# Editing an antibody against a bacterial WG repeat protein

The target is a bacterial WG repeat-containing protein: MLNEITLIMAKKDDLWGVINLKGETVVNFEFKEVTVHEDFDLIQVENESGVGFYDTNGKKLVPCSYKDSKRPFGYNHIPVLNEFWGLIDRNGNYIIKDNYLDIEGFINRNMIFLKNVEKKWGAVNVNLNLIIPFVYDDIRIVW

The starting binder is an antibody Fv: VH: EVKLVESGPELKKPGETVKISCKASGFTFALYSINWVKQAPGKGLKWMGWINTFRGTTTYADDFKGRFAFSLETSASTAYLQINNLKNEDTATYFCARDSEFGPYLEYWGQGTTLTVSS VL: DIVMTQAPATLSVTPGDRVSLSCRASQSFQIYVYWYQQKSHESPRLLLKYTNQPESGIPSRFSGSGSGSDFTLTINSVEPEDVGMYYCQNYFNNKLTFGGGTKLEIK

In silico complex, binder last:
Amino acid sequence: MLNEITLIMAKKDDLWGVINLKGETVVNFEFKEVTVHEDFDLIQVENESGVGFYDTNGKKLVPCSYKDSKRPFGYNHIPVLNEFWGLIDRNGNYIIKDNYLDIEGFINRNMIFLKNVEKKWGAVNVNLNLIIPFVYDDIRIVW
Amino acid sequence: EVKLVESGPELKKPGETVKISCKASGFTFALYSINWVKQAPGKGLKWMGWINTFRGTTTYADDFKGRFAFSLETSASTAYLQINNLKNEDTATYFCARDSEFGPYLEYWGQGTTLTVSS
Amino acid sequence: DIVMTQAPATLSVTPGDRVSLSCRASQSFQIYVYWYQQKSHESPRLLLKYTNQPESGIPSRFSGSGSGSDFTLTINSVEPEDVGMYYCQNYFNNKLTFGGGTKLEIK
Repeated sequence: MLNEITLIMAKKDDLWGVINLKGETVVNFEFKEVTVHEDFDLIQVENESGVGFYDTNGKKLVPCSYKDSKRPFGYNHIPVLNEFWGLIDRNGNYIIKDNYLDIEGFINRNMIFLKNVEKKWGAVNVNLNLIIPFVYDDIRIVW
Repeated sequence: EVKLVESGPELKKPGETVKISCKASGFTFALYSINWVKQAPGKGLKWMGWINTFRGTTTYADDFKGRFAFSLETSASTAYLQINNLKNEDTATYFCARDSEFGPYLEYWGQGTTLTVSS
Repeated sequence: DIVMTQAPATLSVTPGDRVSLSCRASQSFQIYVYWYQQKSHESPRLLLKYTNQPESGIPSRFSGSGSGSDFTLTINSVEPEDVGMYYCQNYFNNKLTFGGGTKLEIK
């Protein structure tokens, strides 16, 4: 399962890239940071222009431009930051526009939590129907 | 009820300046962006850009970088479009539009402000 | 930048017809398309979001489909009140882009 597509984050000449178990280059050594999210078929990369994404086959998906990201919520649900947090798919299309102070997603539980600019938390499902109104000053998610 | 009410029709001469207002009500102003859309007579919709109502930061479409300026009066929940050095091709209806809560689409529209620029 | 091309420019139909309005995007990857209706002398109104999701209050005769770069707005039984302009729209890389529009008219 996890051993079938094992990727190695490697640094060469002070720059990060990704290689496979045969030493073949999957992502070129040109980034200051790389993070493999193999469960979601994503490789997060960062250069001087910002954060971008490749798939685990080395296909470029989203060019480096975002100020930051977090661990992906799913295959097609990637949190990204410019001035504010938003949510994109793996092609860079916004699912949720970047207007939020914070975002946390639990796609397998059909929940996306958002903190708006009034510092209130609420939640939507993956179809963007409101589930929890934006009235809570803080939330903590218990499993 | 969400409403965007634009200022009334304008008749101007080339070289003059116009300032169109868009007064918002029925929603929290800072949670949404205000977009401006131009429609010349008999023509399609052309996005001019938007203003972020929380920070006042602006994004202009390439064709509208220059004589066009977006601004806000947040205490009055009002957005403004200013067009300087008016030209005949500025003759159009100008819509303000609010985006949706989550997605990048224009959910509510003002009634439009007709601007006529003629000698 | 994504260019949105709509076809046909004008579509003349009889009430009750099933009609399809085309919107093609210039890029090759999957996008979302948003559809608007503008009746004469009125503001545009949102019909469909995220390609195929109707906005609240939109009649069920309106539907959307498509993937990649080819998208369709379908009106499964045109009514006289459907006369007007129809625009597709995309948002990508901080740019909101409208197609050129399709005029729907009753013959």

Antibody residues carry HC or LC for the heavy or light chain, each numbered sequentially, and unprefixed residues belong to the target. The site is mostly loops. It includes Glu83 and Phe84, the stretch from Asn91 to Tyr100, Asn116 to Glu118, and a hydrophobic group of Leu114, Val124, Leu128 and Phe134.

Every structure and binding effect here is predicted, not measured. Each mutant is made from, and compared with, the best design so far, called the parent.

## Contacts around the site

The first mutant is HC L31T/LC Y50H. HC Leu31 rests against Asn116, while LC Tyr50 hydrogen-bonds to the Ile95 backbone and leans on Leu128. Computed binding goes down sharply, and the antibody can no longer be placed reliably. Histidine may be too short to replace the tyrosine, though either edit could be responsible.

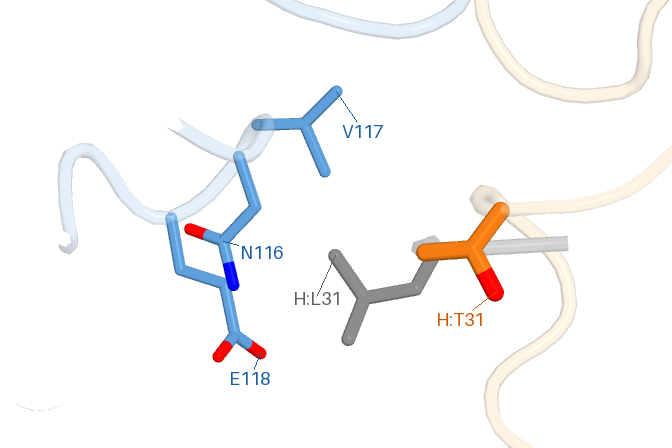
HC L31T beside Asn116, Val117 and Glu118, with the old side chain gray, the new one orange and target residues blue. Dashes in these pictures mark polar contacts in a single prediction; only those that persist from model to model count as bonds in the text.

In HC G103E/LC F92W, the original glycine grazes Ile95 and Lys97, and the phenylalanine lies against Gly92. The result is a large predicted loss, with no dependable bound structure. Both edits add bulk, so crowding is plausible at either position.

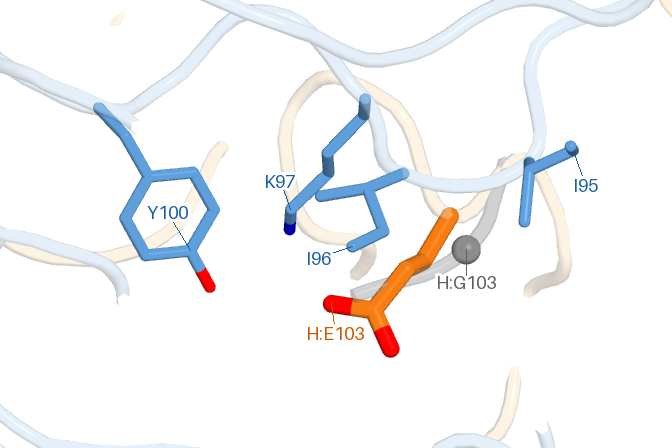
HC G103E laid onto the parent's pose, near Ile95, Ile96, Lys97 and Tyr100.

HC F54K/LC Y32D exchanges two rings for charges. HC Phe54 contacts Phe84 and Val117, and LC Tyr32 contacts Asn93. The pair is expected to reduce affinity greatly, and the binding geometry becomes uncertain. Charged groups probably substitute poorly for aromatic packing, but the two effects cannot be separated.

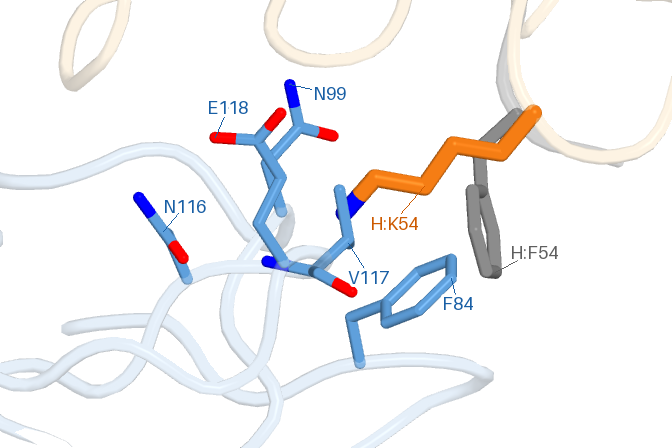
HC F54K laid onto the parent's pose, with Phe84, Asn99, Asn116, Val117 and Glu118.

## The light chain and the hydrophobic patch

LC F92N changes only the ring that meets Gly92. Computed binding stays about level, and the parent is kept. The asparagine finds no lasting partner, which suggests that the phenylalanine's contact contributes little.

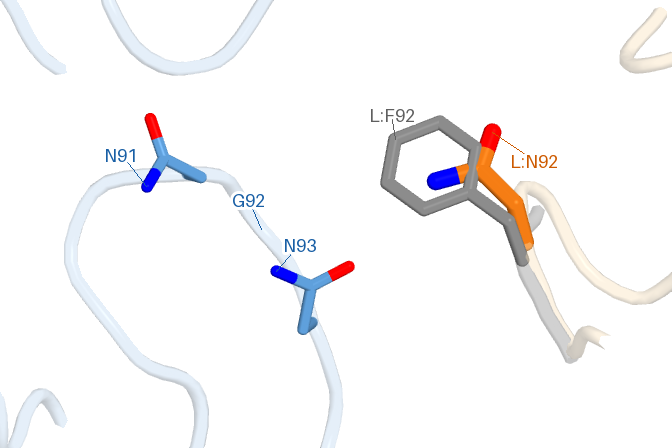
LC F92N beside Asn91, Gly92 and Asn93.

Next comes HC F102I/LC F29L. HC Phe102 nestles among Tyr100, Leu114, Val124, Leu128 and Phe134, and its backbone hydrogen-bonds to that of Lys97. LC Phe29 rests on Asn91. This mutant is a predicted loss.

HC Ile102 keeps the backbone bond and touches Ile96, Val124 and Leu128, but misses Leu114 and both aromatics. LC Leu29 only brushes Asn93. Some packing appears elsewhere, while LC Gln30 and LC Tyr50 lose their hydrogen bonds. Poorer coverage of the patch is a likely cause, although the light-chain edit may share the blame.

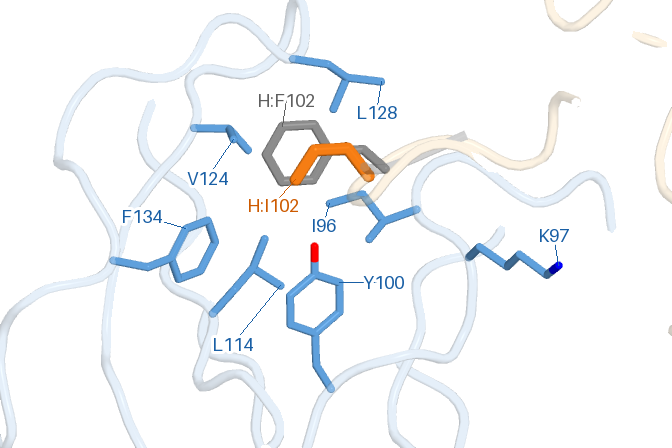
HC F102I among Ile96, Lys97, Tyr100, Leu114, Val124, Leu128 and Phe134.

LC Y50V, on its own, replaces the tyrosine that reaches Leu128 and the Ile95 backbone. Predicted affinity falls steeply, and no trustworthy placement emerges. Valine lacks the reach and hydroxyl of tyrosine, as does the earlier histidine, so those features probably matter here.

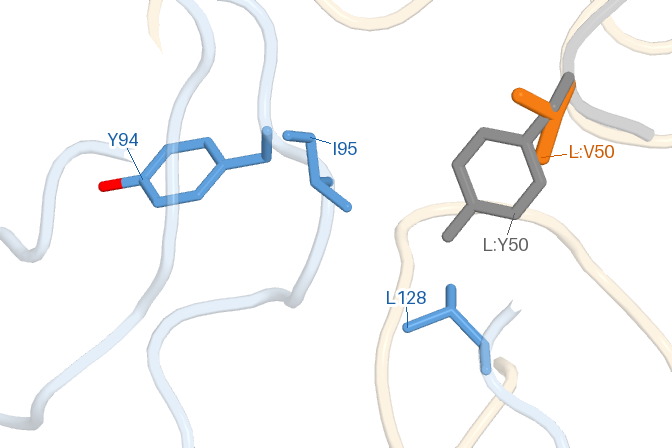
LC Y50V laid onto the parent's pose, near Tyr94, Ile95 and Leu128.

## CDR-H1 and Val117

HC A30I enlarges an alanine that just reaches Val117. The edit is expected to enhance affinity, and this mutant becomes the parent. Isoleucine settles against Val117, and HC Thr57 gains a hydrogen bond to Glu83. The larger hydrophobic side chain likely fills space that alanine leaves open.

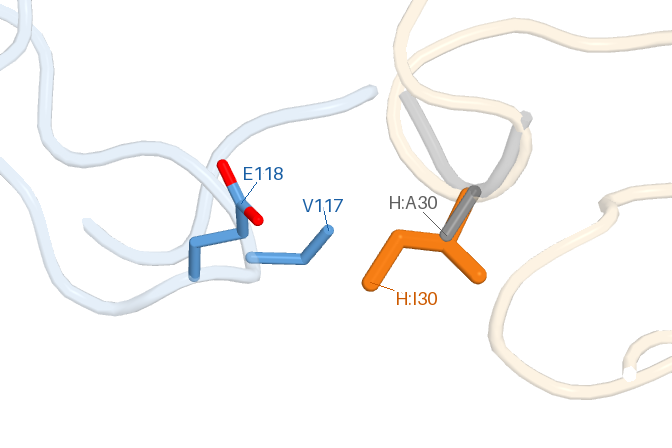
HC A30I beside Val117 and Glu118.

## CDR-H3 along Tyr94 to Tyr100

HC P104T replaces a proline that sits against Lys97. Computed binding drops a long way, leaving the complex too uncertain to read contacts from. Proline restricts the backbone, so it may hold CDR-H3 in a shape that threonine cannot maintain.

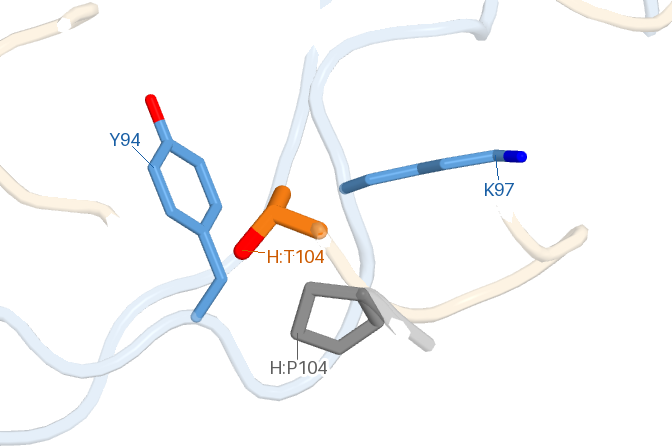
HC P104T near Tyr94 and Lys97.

HC E101M/LC Y34I alters a glutamate with a backbone hydrogen bond to Tyr100 and a tyrosine in faint contact with Tyr94. A large predicted loss follows. Methionine retains the bond and adds packing against Phe134, whereas isoleucine makes no stable target contact and LC Tyr50 loses its bond to Ile95. LC Tyr34 may support neighboring antibody residues, though this pair cannot establish that.

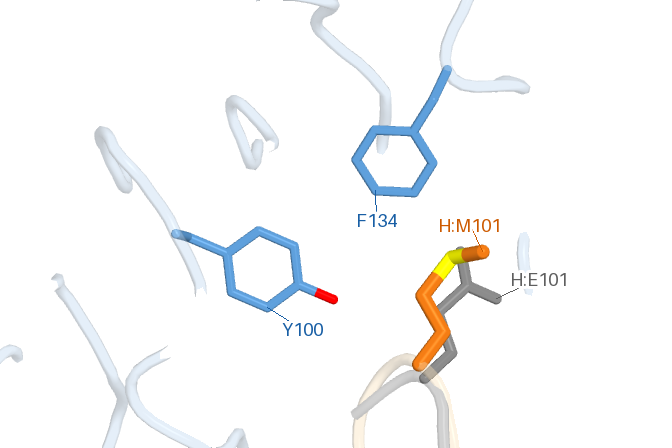
HC E101M beside Tyr100 and Phe134.

HC G103Y puts a ring on the glycine that skims Ile95 and Lys97. It is expected to reduce affinity substantially. The tyrosine does lie against Ile95, and hydrogen bonds to Asn99 and Lys97 appear elsewhere. However, HC Arg55 and HC Thr57 give up contacts with Glu83, and LC Gln30 loses its bond to Asn93. A large side chain here may shift the whole antibody, which would also fit the earlier glutamate mutant.

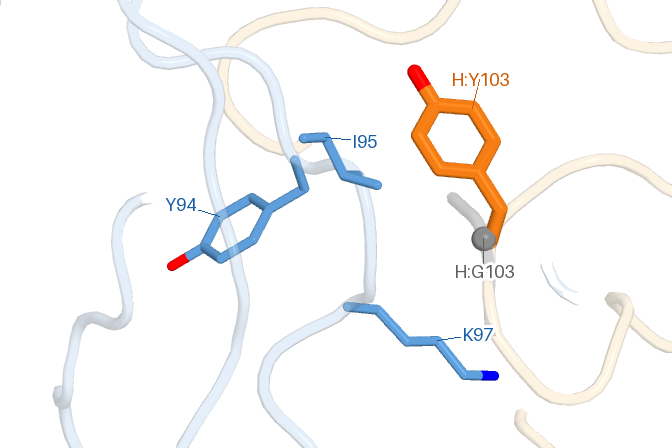
HC G103Y near Tyr94, Ile95 and Lys97.

## CDR-H2 and CDR-L3

In HC N52R/LC F92Y, the original asparagine lies at the fringe of Phe84 and Asn99, and the phenylalanine meets Gly92. Computed binding goes up, and both edits pass into the new parent.

HC Arg52 forms salt bridges with Glu83 and Asp98, rests on Phe84, and hydrogen-bonds to Asn99 and the Asp98 backbone. HC Arg55 loses some packing against Glu83. LC Tyr92 lies along Asn91, Gly92 and Asn93 and hydrogen-bonds to the Asn91 backbone. A long positive side chain seems well suited to the two acids, and the added hydroxyl to the polar loop, but neither edit can claim the gain alone.

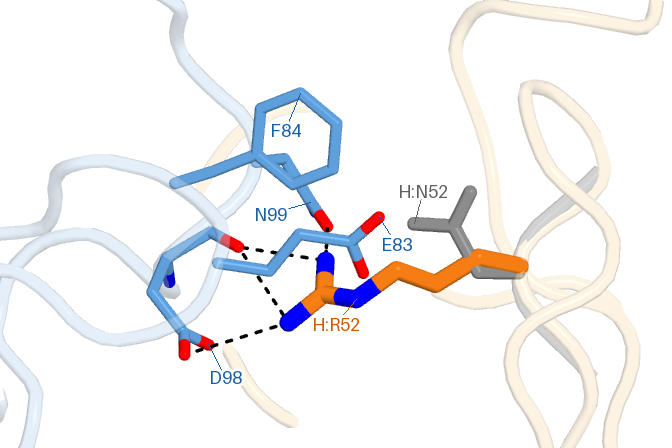
HC N52R with Glu83, Phe84, Asp98 and Asn99.

## Around Tyr100 and Glu83

HC F102A removes the ring that spans Tyr100 and the hydrophobic patch. The outcome is a predicted loss. Alanine preserves the backbone bond to Lys97 but none of the packing, and HC Glu101 moves its backbone bond from Tyr100 to Asn99. Together with the isoleucine mutant, this suggests that the patch prefers a broad aromatic side chain.

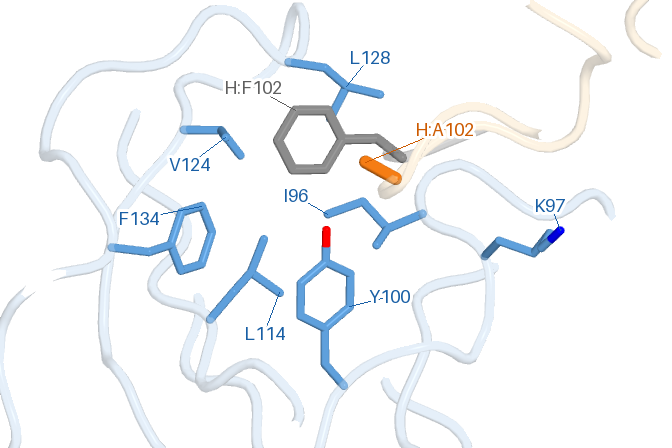
HC F102A among Ile96, Lys97, Tyr100, Leu114, Val124, Leu128 and Phe134.

HC T57S trims a methyl group from the threonine that hydrogen-bonds to Glu83. Predicted affinity is essentially unchanged, so the parent stays. Serine makes the same bond, implying that the methyl is dispensable.

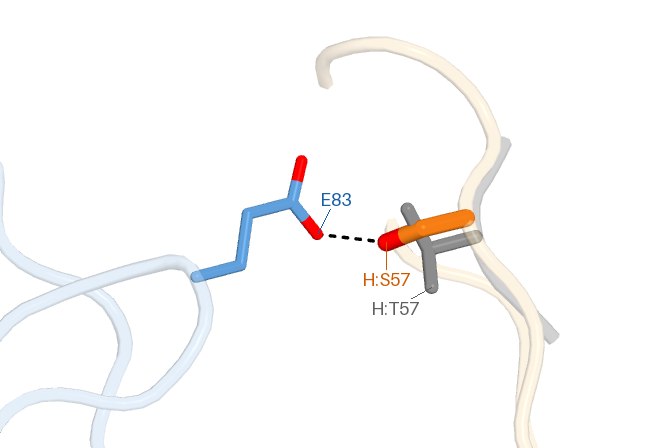
HC T57S beside Glu83.

HC E101L swaps out the glutamate with the backbone bond to Tyr100. Computed binding holds steady, and the edit is not carried forward. Leucine keeps that bond, which needs no particular side chain. This tolerance points toward LC Y34I as the likelier cause of the loss with HC E101M/LC Y34I.

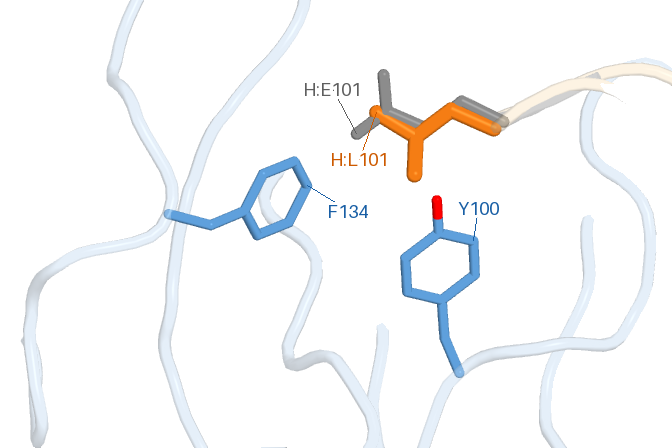
HC E101L beside Tyr100 and Phe134.

## The whole interface

The best design carries HC A30I/HC N52R/LC F92Y and shows a large predicted gain over the start: VH: EVKLVESGPELKKPGETVKISCKASGFTFILYSINWVKQAPGKGLKWMGWIRTFRGTTTYADDFKGRFAFSLETSASTAYLQINNLKNEDTATYFCARDSEFGPYLEYWGQGTTLTVSS VL: DIVMTQAPATLSVTPGDRVSLSCRASQSFQIYVYWYQQKSHESPRLLLKYTNQPESGIPSRFSGSGSGSDFTLTINSVEPEDVGMYYCQNYYNNKLTFGGGTKLEIK

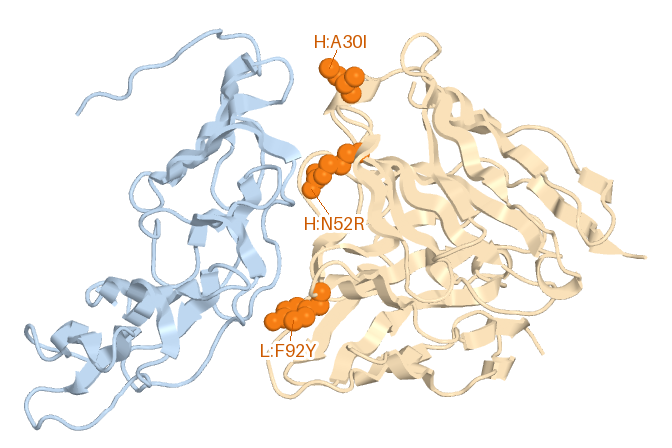
The final complex, with the target pale blue, the antibody pale orange and side chains that differ from the start as orange spheres.

The predictions favor an aromatic ring at HC 102 to cover the hydrophobic patch, and tyrosine at LC 50 to reach Ile95 and Leu128. They favor keeping HC Gly103 and HC Pro104 next to Lys97, which also forms a salt bridge with HC Asp99. Val117 appears to prefer a larger hydrophobic partner, such as isoleucine, at HC 30. Arginine at HC 52, facing Glu83 and Asp98, is favored together with tyrosine at LC 92 along the Asn91 loop.

There is some freedom at HC 57, which accepts serine, and at HC 101, which accepts leucine. The predictions argue against adding bulk at HC 103 or shrinking HC Phe102 or LC Tyr50. On weaker evidence from paired edits, they also disfavor charges at HC 54 and LC 32, and removing the ring at LC 34.